Client: A phenylalanine juts from a helix at this site on an MIT domain-containing protein from Saprolegniaceae. What does an antibody Fv need to fit around it?

The target sequence is: MNYGEAMTLVETAVAAEERGQYERAAQEYFMAASALQSAVQSESSPKIQQLLVVKAQQVEQWATNLFAWLAEGQPGAPPLRM

The starting Fv is: VH: EVQLVESGGGLVQPGGSLRLSCAASGFTFSKHIMNWVRQAPGKGLEWVANILRSEDTAYYVDSVRGRFTISRDNAKNSLYLQMNSLRAEDTAVYYCARDGTKYGRGIPFVIEYWGQGTLVTVSS VL: DIQMTQSPSTLSASVGDRVTITCRASQSIANNLAWYQQKPRKAPKLLIYKASNLQSGVPSRFSGSGSGTEFTLTISSLQPDDFATYYCQQYSLFPWTFGGGTKVEIK

Consultant: That is F30, numbering sequentially along each chain. Binder residues carry VH or VL here, and unlabelled ones are the target's. Every structure and outcome is computed, with nothing measured in a lab.

Client: The first variant has VH S to R at position 54 and Y to V at 103. The serine hydrogen-bonds to E23, and the tyrosine rests against F67.

Consultant: The pair is predicted to be deleterious, so the starting design remains our template. No reliable pose emerges, leaving the responsible mutation unclear.

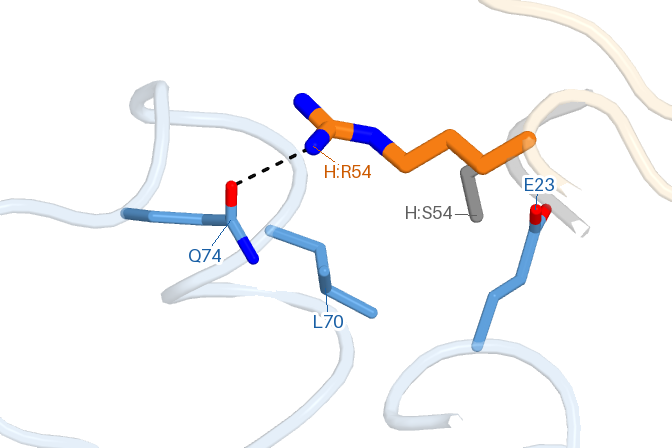
VH S to R at 54 near E23, L70 and Q74, with the old side chain gray, the new orange and target residues blue. Throughout, dashed lines are the polar contacts of just the one model drawn; the text counts only contacts that most of the models share.

Client: What about VH G to M at position 104, which has no steady contact, with VL S to P at 92, which makes a backbone hydrogen bond to S34?

Consultant: That is predicted to be neutral, and the template stays. The methionine grazes A68, while the proline lies against F30 and S34, perhaps offsetting the lost bond.

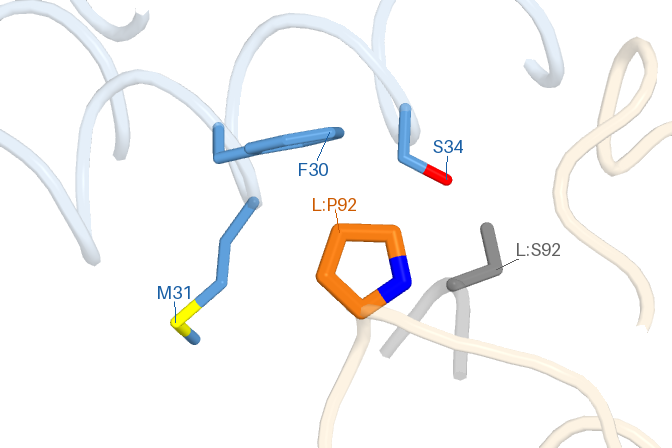
VL S to P at 92, with F30, M31 and S34.

Client: And VH L to R at position 52 with S to T at 54? The leucine leans on E23 and R24, and the serine bonds to E23.

Consultant: Affinity is expected to fall sharply. There is no dependable structure, but an arginine beside the positive R24 could be repelled.

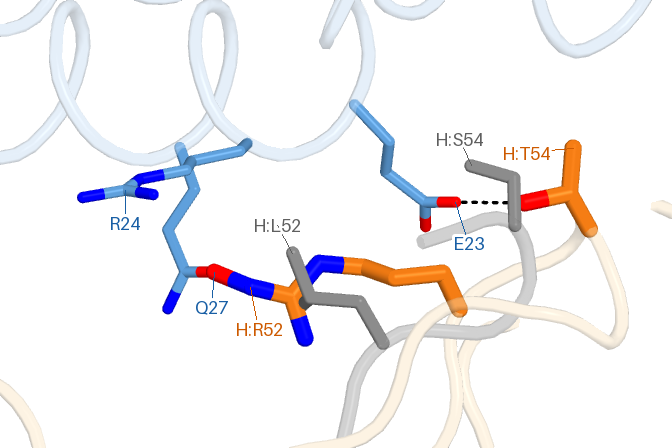
VH L to R at 52 and S to T at 54, with E23, R24 and Q27.

Client: Suppose VH S to T at position 54 comes instead with VL Y to A at 91, whose ring meets F30.

Consultant: No real change is predicted, and neither is kept. The threonine retains the backbone bond to E23, and the alanine only brushes F30. The serine's other hydrogen bond and the tyrosine ring both seem dispensable here.

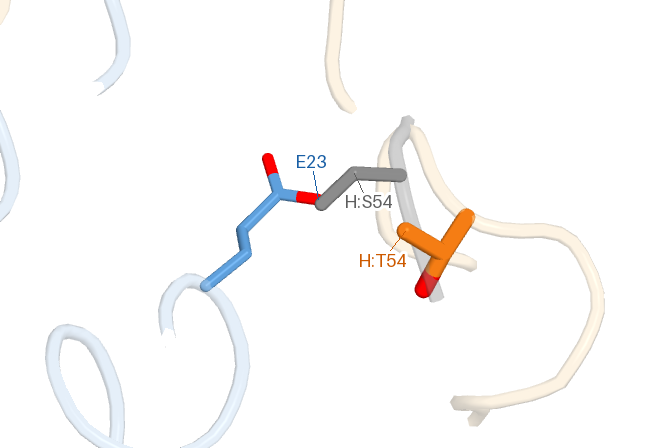
VH S to T at 54, beside E23.

Client: Next are VH E to Y at position 55 and Y to G at 103. The glutamate touches Q21 and E23 and bonds to the backbone of Y22, E23 and R24. VH Y103 contacts F67.

Consultant: This is predicted to be neutral, leaving the template unchanged. Neither new residue holds a contact, but VH I107 settles against F30 and F67, which may compensate.

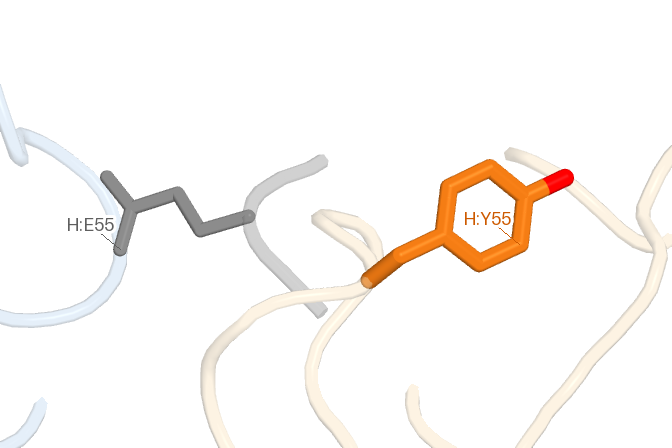
VH E to Y at 55, with the old binder overlaid on the new pose.

Client: How about VH R to V at position 105 and VL S to R at 28? The original arginine has no stable partner, and the serine skims S38 and Q41.

Consultant: They are expected neither to help nor to hurt, and are dropped. The valine reaches A68 and the new arginine Q41, so these peripheral contacts apparently add little.

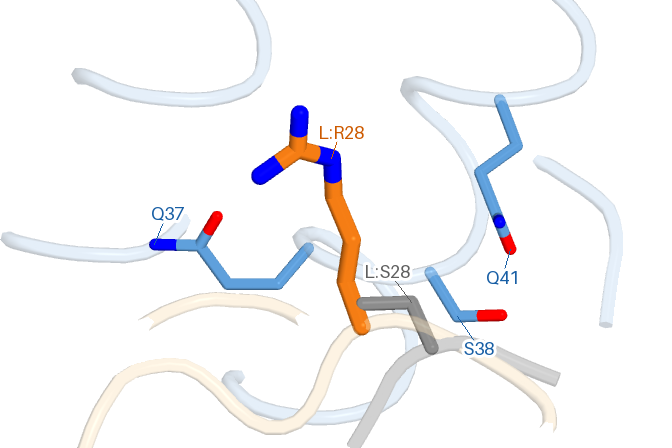
VL S to R at 28, with Q37, S38 and Q41.

Client: Then VH E to G at position 55, removing the carboxylate that bonds to the target backbone, and T to I at 57, which touches R24?

Consultant: That is predicted to diminish binding, with no trustworthy pose. Glycine may loosen CDR-H2, or isoleucine may fit poorly beside R24.

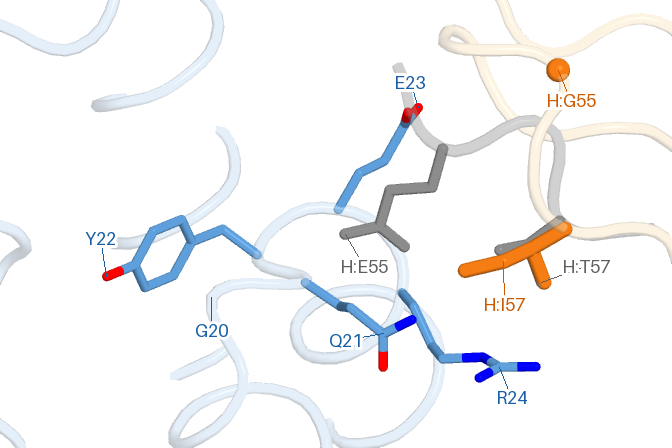
VH E to G at 55 and T to I at 57, overlaid on the earlier pose near G20 through R24.

Client: What if VH S to T at position 54, by E23, accompanies VL S to D at 92, the partner of S34?

Consultant: It is expected to hurt badly, and the pose is uncertain. Since the threonine is tolerated in another pairing, suspicion falls on aspartate, whose charge may be costly to bury.

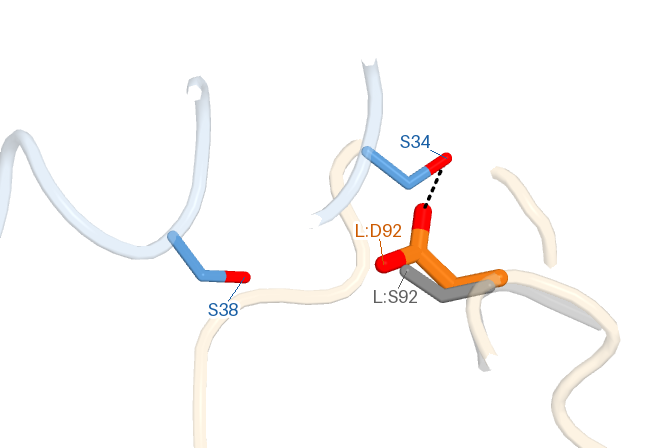
VL S to D at 92, with S34 and S38.

Client: Consider VH Y to I at position 103 and VL F to G at 94. The tyrosine contacts F67, the phenylalanine Q27 and M31.

Consultant: Together they are expected to reduce affinity. No clear pose results, though losing a ring against the nonpolar M31 is a plausible cost.

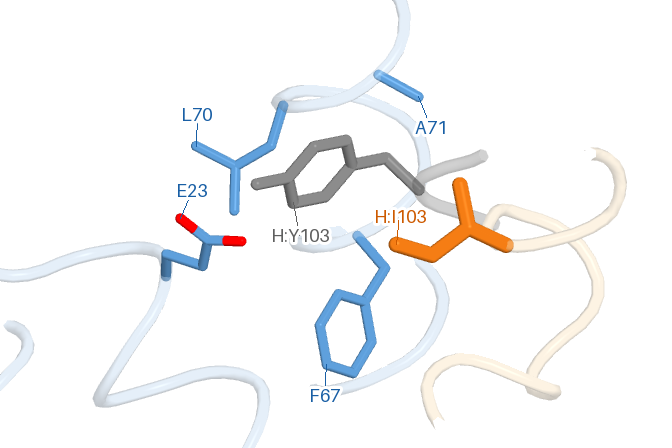
VH Y to I at 103, with E23, F67, L70 and A71.

Client: And VH D to L at position 99, which lacks a steady contact, with VL L to G at 93, which rests on M31?

Consultant: This is predicted to boost binding greatly, and it becomes the template. The new leucine holds no contact either, and the glycine just grazes F30 and S34, but the pose shifts. VH I33 meets E23, VH N50 hydrogen-bonds to Q27 and VH Y59 presses on E28, while VH F109 and VL F94 leave Q27. Removing bulk, charge or both may let the Fv seat differently.

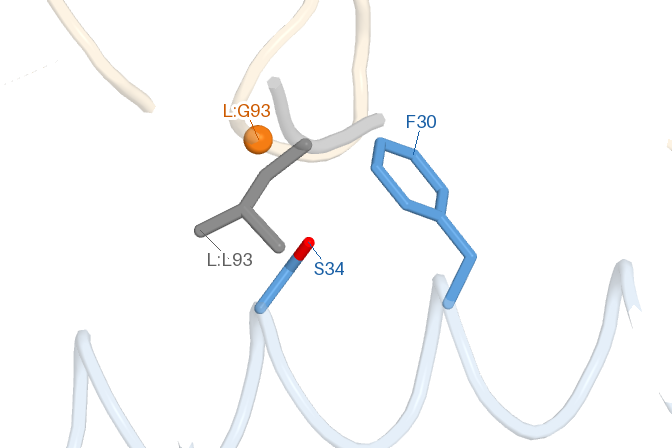
VL L to G at 93 near F30 and S34, with the old binder overlaid on the new pose.

Client: From there, take VH T to L at position 57, next to R24, and F to Y at 109, which lies against F30 and F67.

Consultant: The prediction is strongly deleterious, without a reliable pose. A hydroxyl may be unwelcome between those nonpolar rings, or leucine may crowd R24.

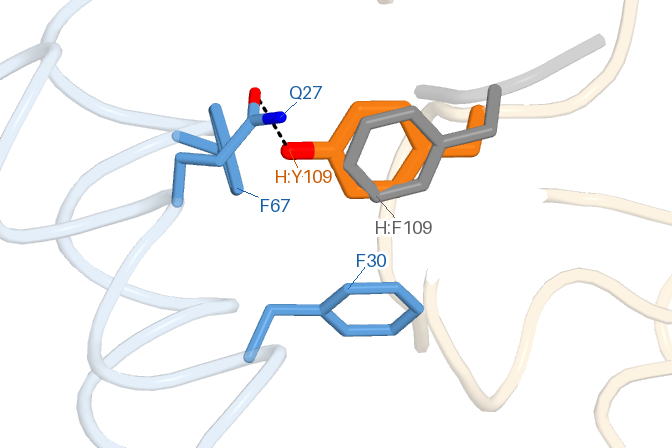
VH F to Y at 109, with Q27, F30 and F67.

Client: What of VH Y to F at position 103, now without steady contact, and I to L at 107, which touches F30, T64 and F67?

Consultant: They are expected to enhance affinity, and both join the template. VH F103 stays free of the target, while VH L107 keeps F30 and trades T64 and F67 for E60. Leucine's branching may suit this surface better, though its effect isn't isolated.

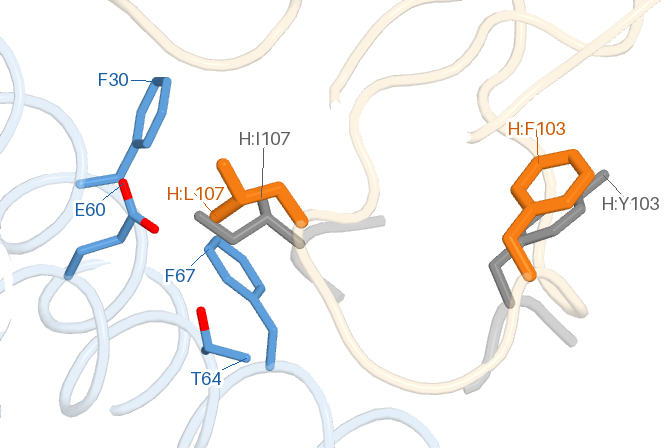
VH I to L at 107 and Y to F at 103, with F30, E60, T64 and F67.

Client: Now VL Y to F at position 91 and F to Y at 94. The former brushes F30. The latter covers F30 and M31, with a backbone bond to S34.

Consultant: A large loss of affinity is predicted. VL F91 loses contact, and VL Y94 keeps M31 but turns to Q27, hydrogen-bonding there. VH Y59 loses E28 and M31, suggesting that the new hydroxyl disrupts the neighbouring fit.

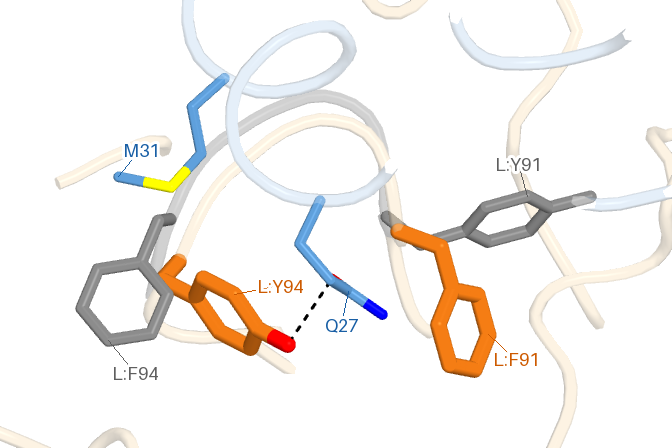
VL F to Y at 94 and Y to F at 91 near Q27 and M31, with the old binder overlaid on the new pose.

Client: How about VH S to I at position 54, now only skimming E23, and VL A to S at 30, which has no lasting contact?

Consultant: This variant is predicted to be beneficial and becomes the template. VH I54 makes a backbone bond to E23, VH E55 gains Q21, and VL S30 stays unengaged. Isoleucine's side chain cannot hydrogen-bond, so any contribution may come from positioning the loop.

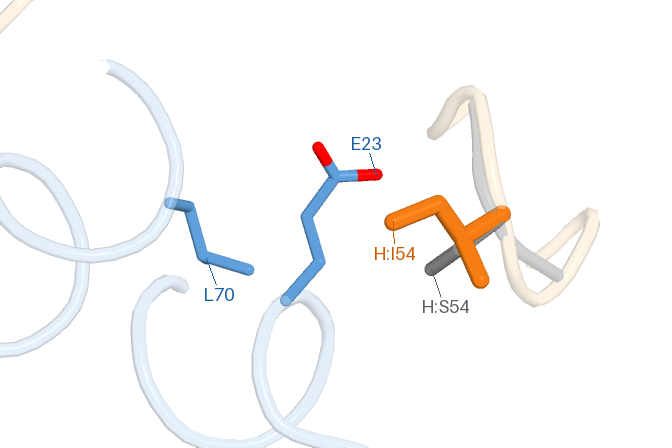
VH S to I at 54, with E23 and L70.

Client: And VH T to I at position 57 with VL G to I at 93? The threonine lightly touches R24, the glycine F30 and S34.

Consultant: That is predicted to diminish binding severely, and no credible pose remains. Restoring bulk at VL 93 might block the shifted seating, although every variant enlarging VH 57 also fares poorly.

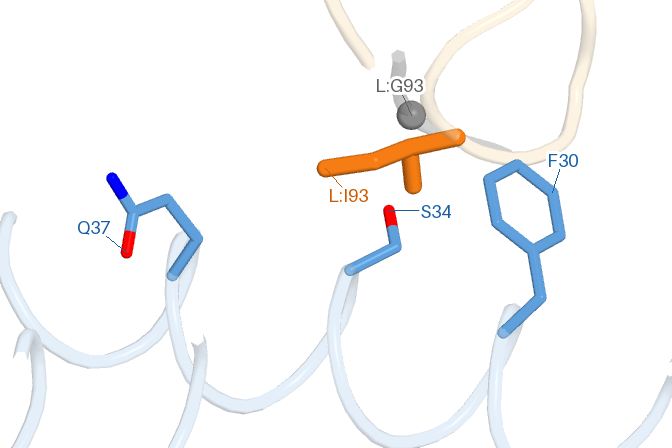
VL G to I at 93, overlaid on the earlier pose near F30, S34 and Q37.

Client: What about VH Y to S at position 59 and VL W to T at 96? The tyrosine spans Q27, E28 and M31, hydrogen-bonding to E28, and the tryptophan meets F30.

Consultant: They are expected to hurt greatly. The serine bonds only to Q27, the threonine holds no contact, and VH L107 loses E60. New Q27 contacts from VH N50 and VH L52 apparently cannot replace two broad rings.

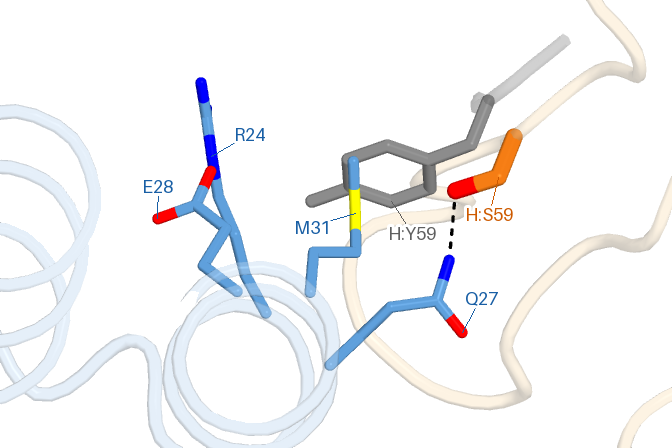
VH Y to S at 59, with R24, Q27, E28 and M31.

Client: Suppose that same tyrosine changes, VH Y to E at position 59, along with I to V at 54, whose backbone bond is to E23.

Consultant: Predicted binding drops steeply. No pose is dependable, but glutamate would give up the ring and could repel E28.

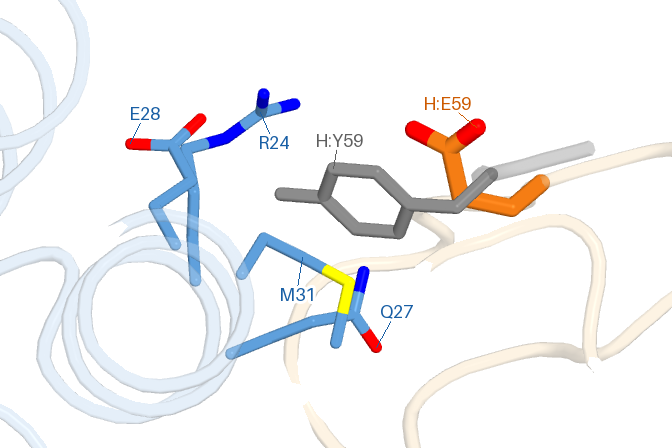
VH Y to E at 59, with R24, Q27, E28 and M31.

Client: Which design comes out best overall?

Consultant: The template carrying VH I54, L99, F103 and L107 with VL S30 and G93, which is predicted to bind far better than the start.

Its sequence is: VH: EVQLVESGGGLVQPGGSLRLSCAASGFTFSKHIMNWVRQAPGKGLEWVANILRIEDTAYYVDSVRGRFTISRDNAKNSLYLQMNSLRAEDTAVYYCARLGTKFGRGLPFVIEYWGQGTLVTVSS VL: DIQMTQSPSTLSASVGDRVTITCRASQSISNNLAWYQQKPRKAPKLLIYKASNLQSGVPSRFSGSGSGTEFTLTISSLQPDDFATYYCQQYSGFPWTFGGGTKVEIK

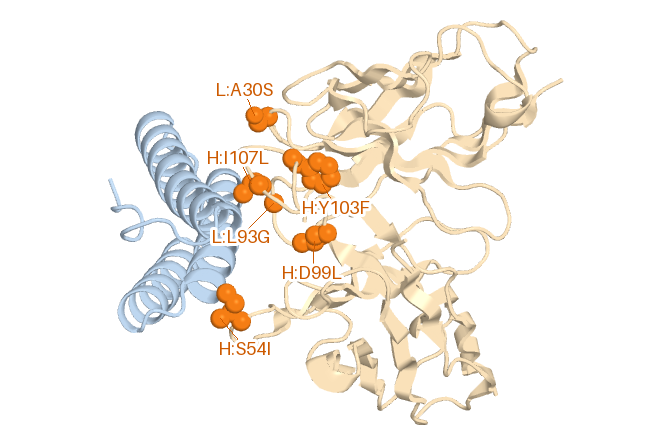
The final complex, with the target pale blue, the binder pale orange and mutated side chains as orange spheres.

Client: So what does this target want from a binder?

Consultant: The predictions favor nonpolar cover over F30, M31 and F67, supplied by VH L107, P108 and F109 and by VL F94 and W96. They favor tyrosine at VH 59, offering both a ring and a hydrogen bond to E28, and a VH 52 to 55 loop that holds the E23 region largely through backbone bonds. Glycine at VL 93 and leucine at VH 99 are favored as a pair.

Because the mutations come in pairs, the cautions are inferences. Avoid added hydroxyls at VH 109 and VL 94, bulk at VH 57 and VL 93, arginine at VH 52 or 54, and acidic side chains at VH 59 or VL 92.